Student: The target is an S1 RNA-binding domain-containing protein from Streptomycetaceae: MSETRDGQVTISLKALLEDPLVQFADQAGHVLTGTVTKIVPFGVFVRLAPGIEGLLHVSEMTDSPVESPDQLVSEGDQIMVRVAEVDLRRHRVRLAEARSHIRR

The starting binder is a nanobody, numbered sequentially along its chain: EVQLVESGGGLVQPGGSLTLSCAASGFTRSVDIMAWYRQAPGKKRELVAGIANSVGTVYADSVKGRFTISRDNAKNSVYLQMNSLRAEDTAVYYCAAIRLSKETDHLILYWGQGTLVTVSS

Computed backbone of the complex, before any changes:
Amino acid sequence: MSETRDGQVTISLKALLEDPLVQFADQAGHVLTGTVTKIVPFGVFVRLAPGIEGLLHVSEMTDSPVESPDQLVSEGDQIMVRVAEVDLRRHRVRLAEARSHIRR
Amino acid sequence: EVQLVESGGGLVQPGGSLTLSCAASGFTRSVDIMAWYRQAPGKKRELVAGIANSVGTVYADSVKGRFTISRDNAKNSVYLQMNSLRAEDTAVYYCAAIRLSKETDHLILYWGQGTLVTVSS
């Protein structure tokens, strides 16, 4: 059942299938408005729905060097983000900037 | 391209039975995990039942003893036998498949379009 020997992660089938993130996976590729909940040196965490939080990396916020994302946004801000990836195994949502630039 | 197609929904009286089917196509390998979810109007989508070749079956508490999930690996199909149906079982039922990507070691989730089950006197 476990997908990795080293992870020691035991994923109960029921727990996996009941994960709210499974239902959120439909949002991959979509642009949503979320609330900035925490600012860290490498990006910002954004609440997208109850129990669903994603990370917008600072490189997705600006092409220019900044010392901290708090130079760009504040906690509590409503920002538009694109859901770039929903990783069910790692229980993570990766976000990108909503303007959908092609970066190759 | 991957497609999941549900069928078998309809109108049924309380106490009745229905069988839902889901045919999966476009997979180059068998899908390890398949499941049924449902969503009633105004409610969140919830797990009904799941099946994986490596571990067997799981059920939501509300359907245990009344619903049975099964699969046909040769056809990449999954079925949900629903017995002793109740009004609260009214919902759109969705088929889902989960595949592990060997290249990225990620789980990939696929959804069907849904089939409506209405349980009404």
């Amino acid at each position: 059942m476990s997908e990795t020997r080293d992870g020691q992660v035991t994923i109960s089938l029921k727990a996996l299938l009941e994960d709210p993130l499974v239902q959120f996976a439909d949002q991959a590729g979509h642009v949503l408005t979320g609330t900035v909940t925490k600012i860290v040196p490498f990006g910002v965490f954004v609440r997208l729905a109850p129990g669903i939080e994603g990370l917008l990396h600072v490189s997705e916020m600006t092409d220019s060097p900044v010392e901290s994302p708090d130079q760009l946004v504040s906690e509590g801000d409503q920002i538009m983000v694109r859901v770039a990836e929903v990783d069910l195994r790692r229980h993570r949502v990766r976000l990108a900037e909503a303007r959908s630039h092609i970066r190759r | 391209e991957v497609q999941l197609v549900e069928s078998g929904g309809g109108l049924v009286q309380p106490g009745g039975s229905l069988t839902l089917s889901c045919a999966a196509s476009g997979f180059t390998r068998s899908v390890d995990i398949m499941a049924w979810y449902r969503q009633a109007p105004g409610k969140k989508r919830e797990l009904v039942a799941g099946i994986a070749n490596s571990v067997g079956t799981v059920y939501a508490d509300s359907v245990k003893g009344r619903f049975t999930i099964s699969r046909d690996n040769a056809k990449n199909s999954v079925y949900l036998q629903m017995n002793s149906l109740r009004a609260e079982d009214t919902a759109v039922y969705y088929c889902a498949a989960i595949r592990l990507s060997k290249e990225t070691d990620h789980l990939i989730l696929y959804w069907g379009q849904g089939t409506l089950v209405t349980v009404s006197s």

Tutor: All structures and changes in binding discussed here are computed predictions, unconfirmed by measurement.

Student: Is the nanobody's S54D variant expected to keep, gain or lose binding?

Tutor: It is likely to keep it. Neither serine nor aspartate at this CDR2 position makes a lasting contact with the target, so the added charge seems to have little to act on. The starting design remains the baseline.

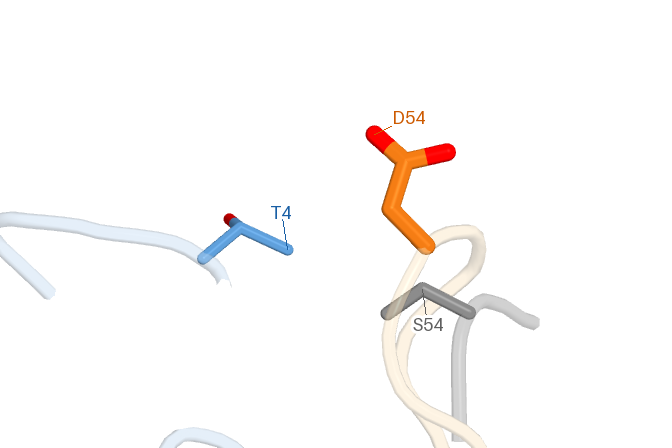
S54D is shown with target T4, with the old side chain gray, the new one orange and the target blue. The close-ups each come from a single predicted structure, whose polar contacts are dashed; the text counts only contacts that most of the models share.

Student: What would you expect D105Q+L107A to do to binding strength, if anything?

Tutor: Strengthen it, by prediction, and this candidate becomes the baseline. In CDR3, D105 forms a salt bridge with target R89, which the neutral glutamine replaces with a hydrogen bond. L107 rests against target L16, L88 and R89; alanine gives up L16, but its backbone hydrogen-bonds to target D87 and the backbone of L88.

Elsewhere, binder R45, I98 and T104 gain contacts, while Y59 loses its backbone bond to target K14. A smaller side chain may let the loop lie closer, though neither mutation is tested alone.

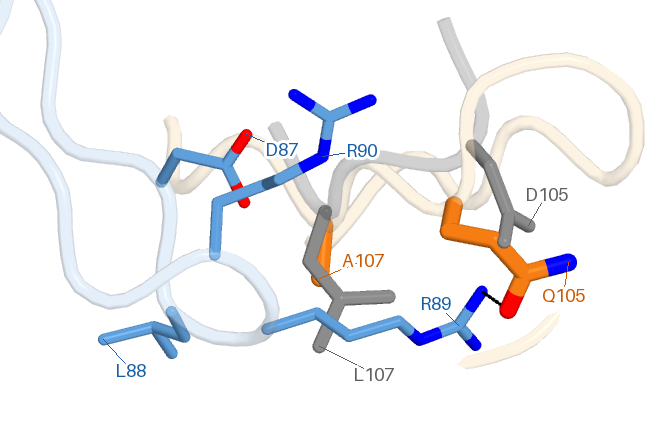
D105Q+L107A is shown with target D87, L88, R89 and R90, the old binder laid onto the new pose.

Student: Does the E103V+H106Y variant lose affinity?

Tutor: No, it is predicted to gain affinity, and both CDR3 mutations are carried forward. Position 103 has no stable contact before or after. H106 hydrogen-bonds to target D87 and lies against D87 and R90, whereas tyrosine lies against E85 and D87.

The pose shifts: binder Y37, I98 and L100 gain contacts with target Q23, L17 and L88, respectively, while others, including binder I33 against target L13, are lost. The larger ring may suit this strand better, but E103V could also contribute.

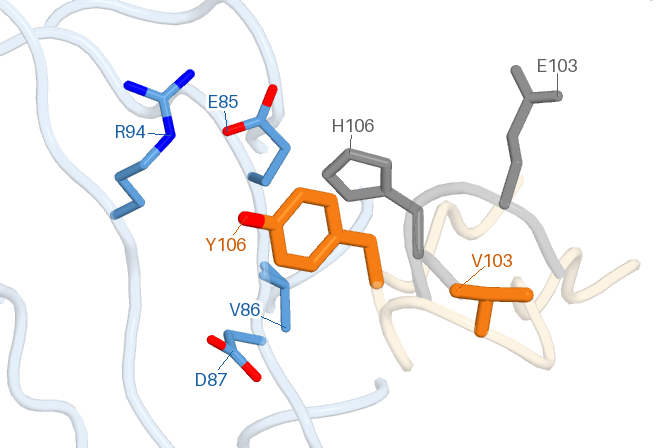
E103V+H106Y is shown with target E85, V86, D87 and R94, the old binder laid onto the new pose.

Student: Is S54D+Y106A an improvement over the baseline?

Tutor: No, it is predicted to be a large step backward. Binder position 54 still has no steady partner. Alanine at 106 loses the ring's packing against target E85 and D87 and only grazes the surface, and the pose shifts, undoing the contacts just gained by binder Y37, I98 and L100. Since S54D alone changes little in the starting design, the missing ring is the likely cause.

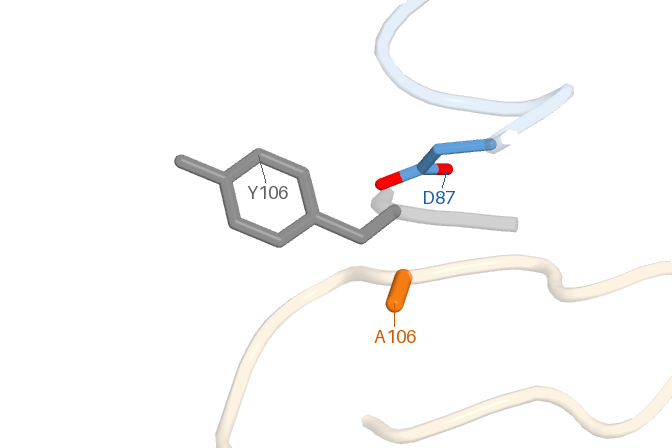
Y106A is shown with target D87, the old binder laid onto the new pose.

Student: True or false: G56I would impair recognition of the target?

Tutor: True, predicted recognition is severely impaired. G56 in CDR2 only brushes target L13, and with isoleucine the binder cannot be placed reliably. Glycine fits tight spaces and unusual backbone angles, so a branched side chain may crowd or distort the loop.

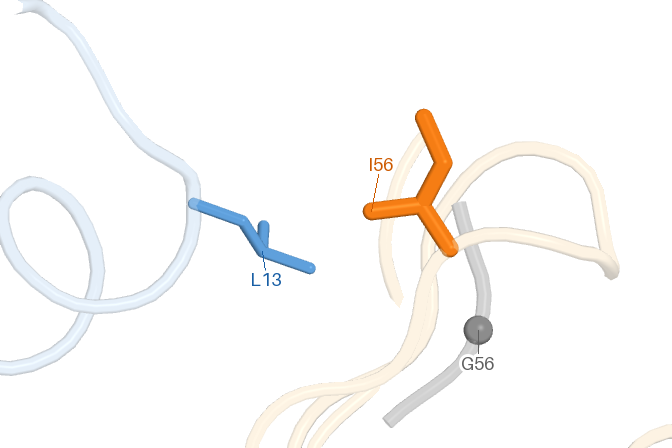
G56I is shown with target L13.

Student: How does I33L fare compared with the baseline?

Tutor: It fares far worse in the predictions. I33 in CDR1 lightly touches target L13, L16 and L17. Leucine packs more fully against L13 and L17, but binder L100 loses target L88, and binder L109 loses target V22. A closer local fit may come at the cost of seating CDR3.

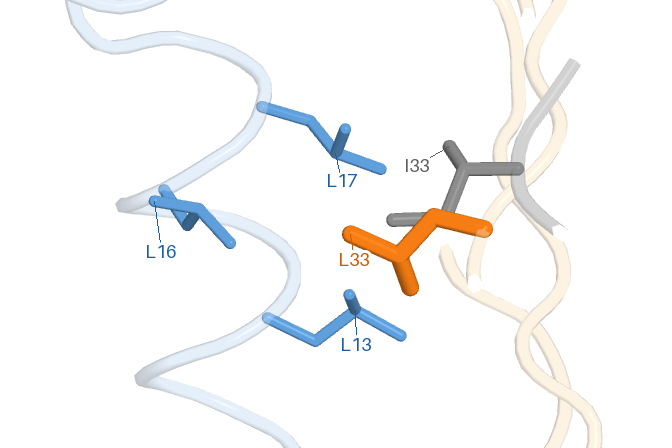
I33L is shown with target L13, L16 and L17.

Student: Should Y106F+L109K keep, gain or lose binding?

Tutor: It is expected to lose a great deal. In the baseline, Y106 lies on target E85 and D87, and L109, also in CDR3, on the target's helical V22 and A25. The candidate has no dependable pose. It removes a hydroxyl and puts a charge on a nonpolar patch, and either could be responsible.

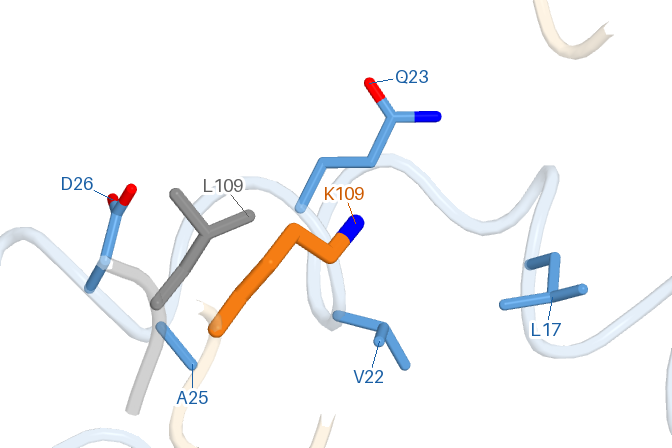
L109K is shown with target L17, V22, Q23, A25 and D26.

Student: What would V58Y+T104Y do to the strength of binding?

Tutor: Weaken it sharply, according to the prediction. V58 in CDR2 sits against target L13 and K14, while T104 in CDR3 skims target D87 and R89. The tyrosines may be too bulky, but the complex is too uncertain to show a clash at either site.

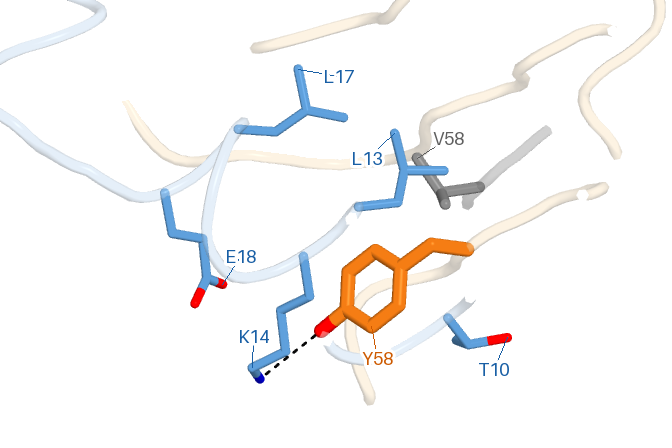
V58Y is shown with target T10, L13, K14, L17 and E18.

Student: Does L109N lose affinity?

Tutor: Yes, predicted affinity falls steeply, and no clear binding arrangement emerges. Leucine covers the nonpolar side chains of target V22 and A25. Asparagine is shorter and polar, so it probably cannot supply that packing. Here a mutation at 109 is enough by itself to cause the loss.

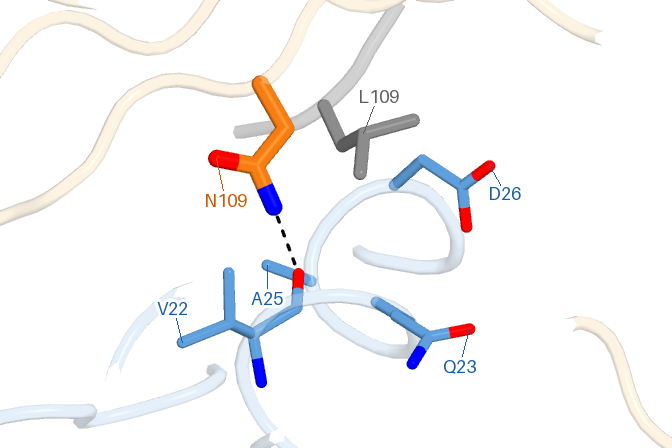
L109N is shown with target V22, Q23, A25 and D26.

Student: Does V58W+Q105I improve on the baseline?

Tutor: No, the prediction is a major step backward, with no trustworthy pose. In the baseline, V58 meets target L13 and K14, while Q105 rests against target L88 and R89 and pairs its backbone with that of L88. Tryptophan may crowd the helix, or isoleucine may disturb the pairing; this candidate cannot separate the two.

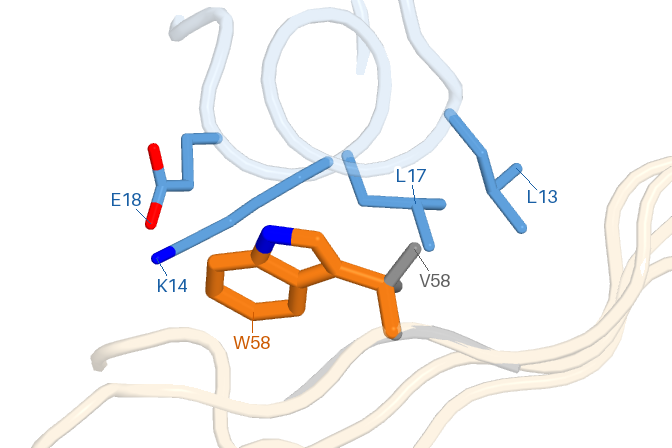
V58W is shown with target L13, K14, L17 and E18, the variant laid onto the earlier design's pose.

Student: True or false: R29S+Q105G would impair recognition?

Tutor: True, recognition is predicted to suffer. Position 29 in CDR1 has no lasting contact either way. Glycine at 105 keeps the backbone hydrogen bond to target L88 but loses the packing against L88 and R89, and binder I98 leaves target L17. That suggests the glutamine side chain is useful, although R29S may share the blame.

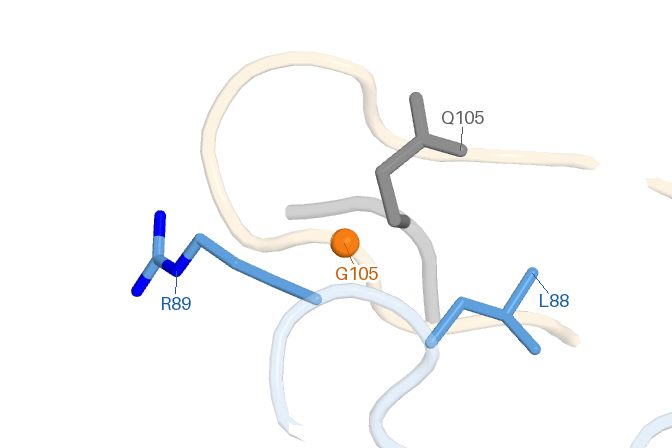
Q105G is shown with target L88 and R89.

Student: How does A107T+I108W fare against the target?

Tutor: Much worse than the baseline, as computed. In CDR3, A107 pairs its backbone with target V86 and nestles against L88, while I108 just reaches target A25. Threonine might crowd the backbone pairing, or tryptophan might not fit, but the candidate's placement is too uncertain to tell.

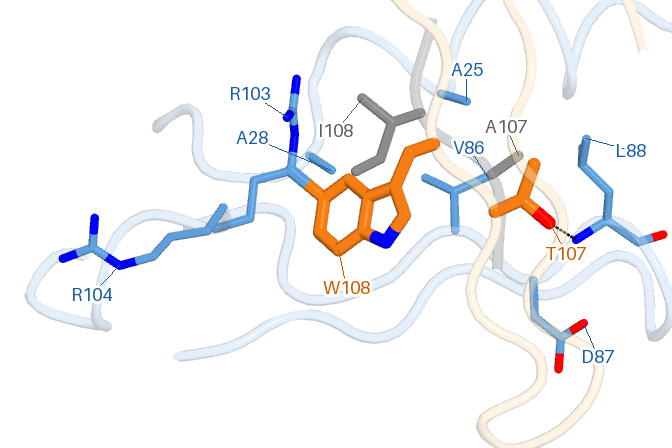
A107T+I108W is shown with target residues including A25, A28, V86, D87 and L88.

Student: Is I51L likely to keep, gain or lose binding?

Tutor: It is predicted to lose binding heavily. I51 in CDR2 only grazes target L13, leucine makes no steady contact, and binder I33 gains packing against target L13. These small differences do not explain the loss.

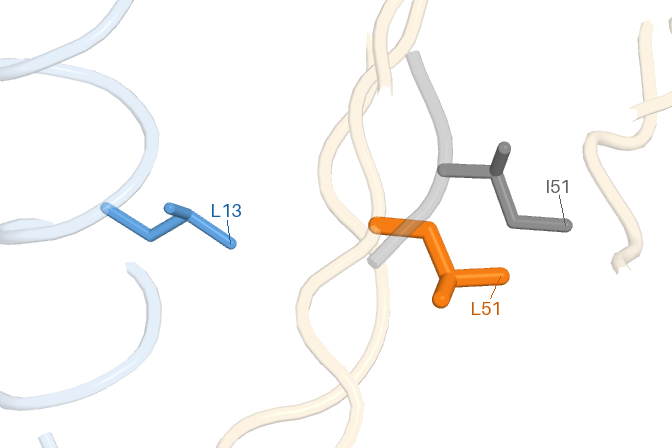
I51L is shown with target L13.

Student: What effect, if any, would you expect from I108R?

Tutor: Much stronger predicted binding, so it joins the baseline. Where isoleucine scarcely meets target A25, arginine lies against target A28 and forms a salt bridge with E85. Its length and positive tip appear to reach an acidic partner that isoleucine cannot use. As the only mutation in this candidate, it earns the credit.

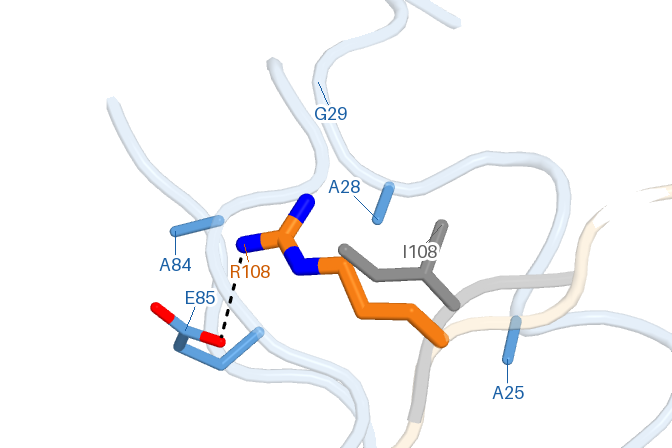
I108R is shown with target A25, A28, G29, A84 and E85.

Student: Does S54D cost affinity on this new baseline?

Tutor: No, computed affinity is preserved. Once again, neither serine nor aspartate engages the target steadily, and the mutation is not carried forward.

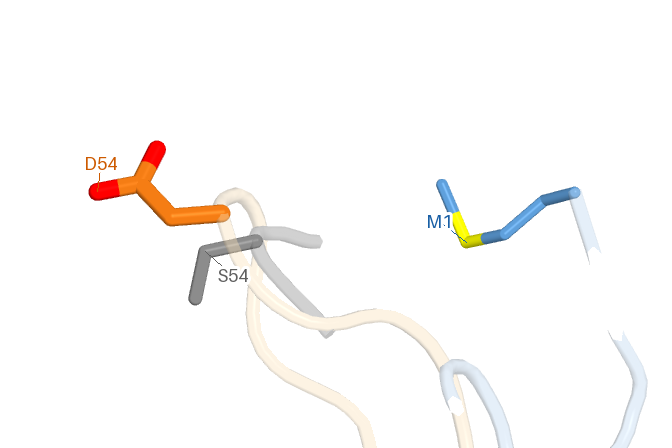
S54D is shown with target M1.

Student: Is V58A an improvement?

Tutor: No, it is predicted to be on par, and the baseline keeps valine. Alanine still meets target L13 and K14, although binder Y59 loses its backbone hydrogen bond to K14. A small side chain seems sufficient against this part of the helix.

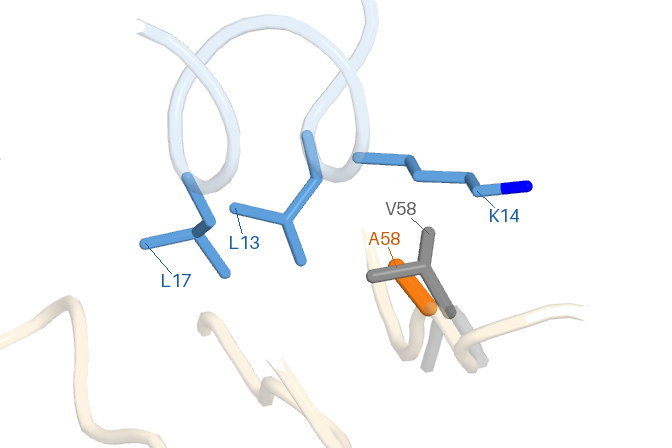
V58A is shown with target L13, K14 and L17.

Student: True or false: S54K+Y106R would impair recognition?

Tutor: True, modelled recognition is greatly impaired, and the binder finds no convincing pose. S54 has no regular partner, while Y106 lies across target E85 and D87. Arginine might look suited to those acids, but it removes the ring and adds a positive charge beside binder R108. That is a plausible cause, though S54K is never tested alone.

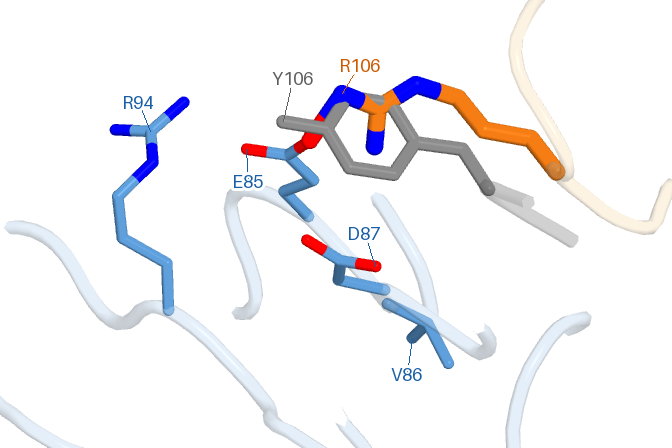
Y106R is shown with target E85, V86, D87 and R94.

Student: How does L109V compare with the baseline?

Tutor: It is predicted to fare far worse. L109 now spans target V22, A25 and D26, and with valine no reliable complex emerges. Valine is nonpolar too, but shorter and branched nearer the backbone. Together with L109N, this suggests that the site needs leucine's reach and shape, and that being nonpolar is not enough.

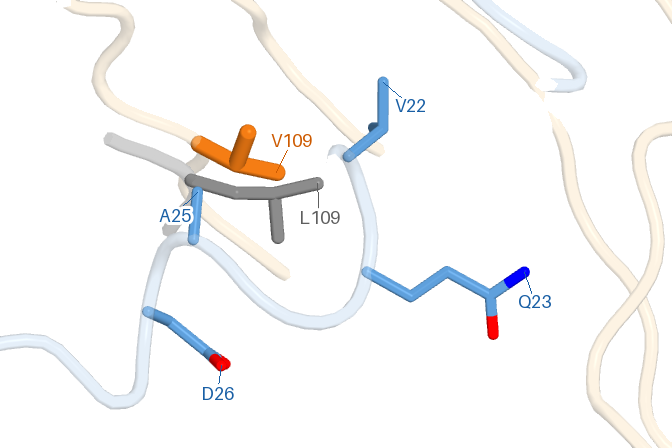
L109V is shown with target V22, Q23, A25 and D26.

Student: Would V55G+L100I keep, gain or lose binding?

Tutor: It is expected to keep it, and the baseline stays unchanged. In CDR2, glycine loses valine's contact with target L13, and binder A52 lets go of L13 too. In CDR3, isoleucine keeps leucine's contact with target L88 and adds L16, while binder I33 gains target L13 and L17. The gains and losses may cancel.

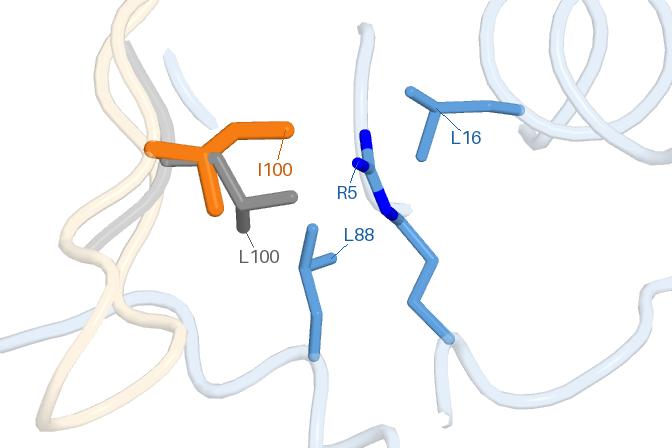
L100I is shown with target R5, L16 and L88.

Student: Which design is best overall?

Tutor: The one carrying E103V+D105Q+H106Y+L107A+I108R, all in CDR3. It has a confidently modelled interface and is predicted to bind far better than the start: EVQLVESGGGLVQPGGSLTLSCAASGFTRSVDIMAWYRQAPGKKRELVAGIANSVGTVYADSVKGRFTISRDNAKNSVYLQMNSLRAEDTAVYYCAAIRLSKVTQYARLYWGQGTLVTVSS

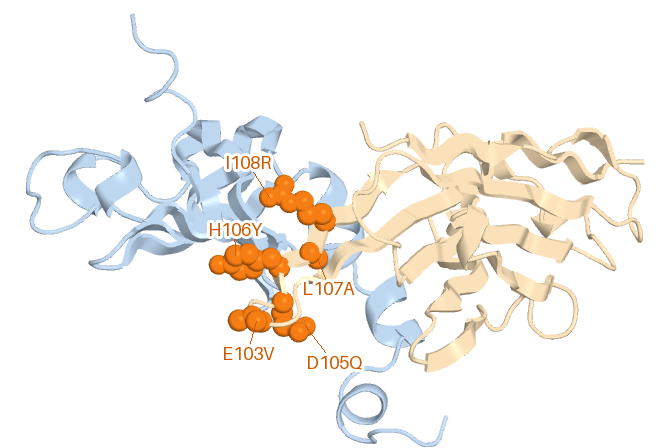
The final complex is shown with the target pale blue, the binder pale orange and the side chains that differ from the start as orange spheres.

Student: What does this target want from a binder?

Tutor: The predictions favor a CDR3 that runs along target E85 to R89, with the backbones of binder 105 and 107 hydrogen-bonded to target L88 and V86. The preferred side chains are glutamine at 105, tyrosine at 106 and a small alanine at 107, though that evidence comes from paired mutations. Single mutations support arginine at 108, reaching target E85, and leucine at 109, covering target V22, A25 and D26.

They also favor keeping a largely nonpolar surface against the target's helices: binder A35, Y37, L47 and I98 around target L17, and CDR2 against target L13. Beside these, binder D61 forms a salt bridge with target K14, and binder W111 hydrogen-bonds to target D26.

S54D, V58A and V55G+L100I are tolerated without predicted gain. The predictions argue against shorter or polar residues at 109, isoleucine in place of G56 and, less certainly, losing the ring at 106 or adding a large one at 58. Isoleucine is best kept at 33 and 51, where even leucine sharply weakens predicted binding.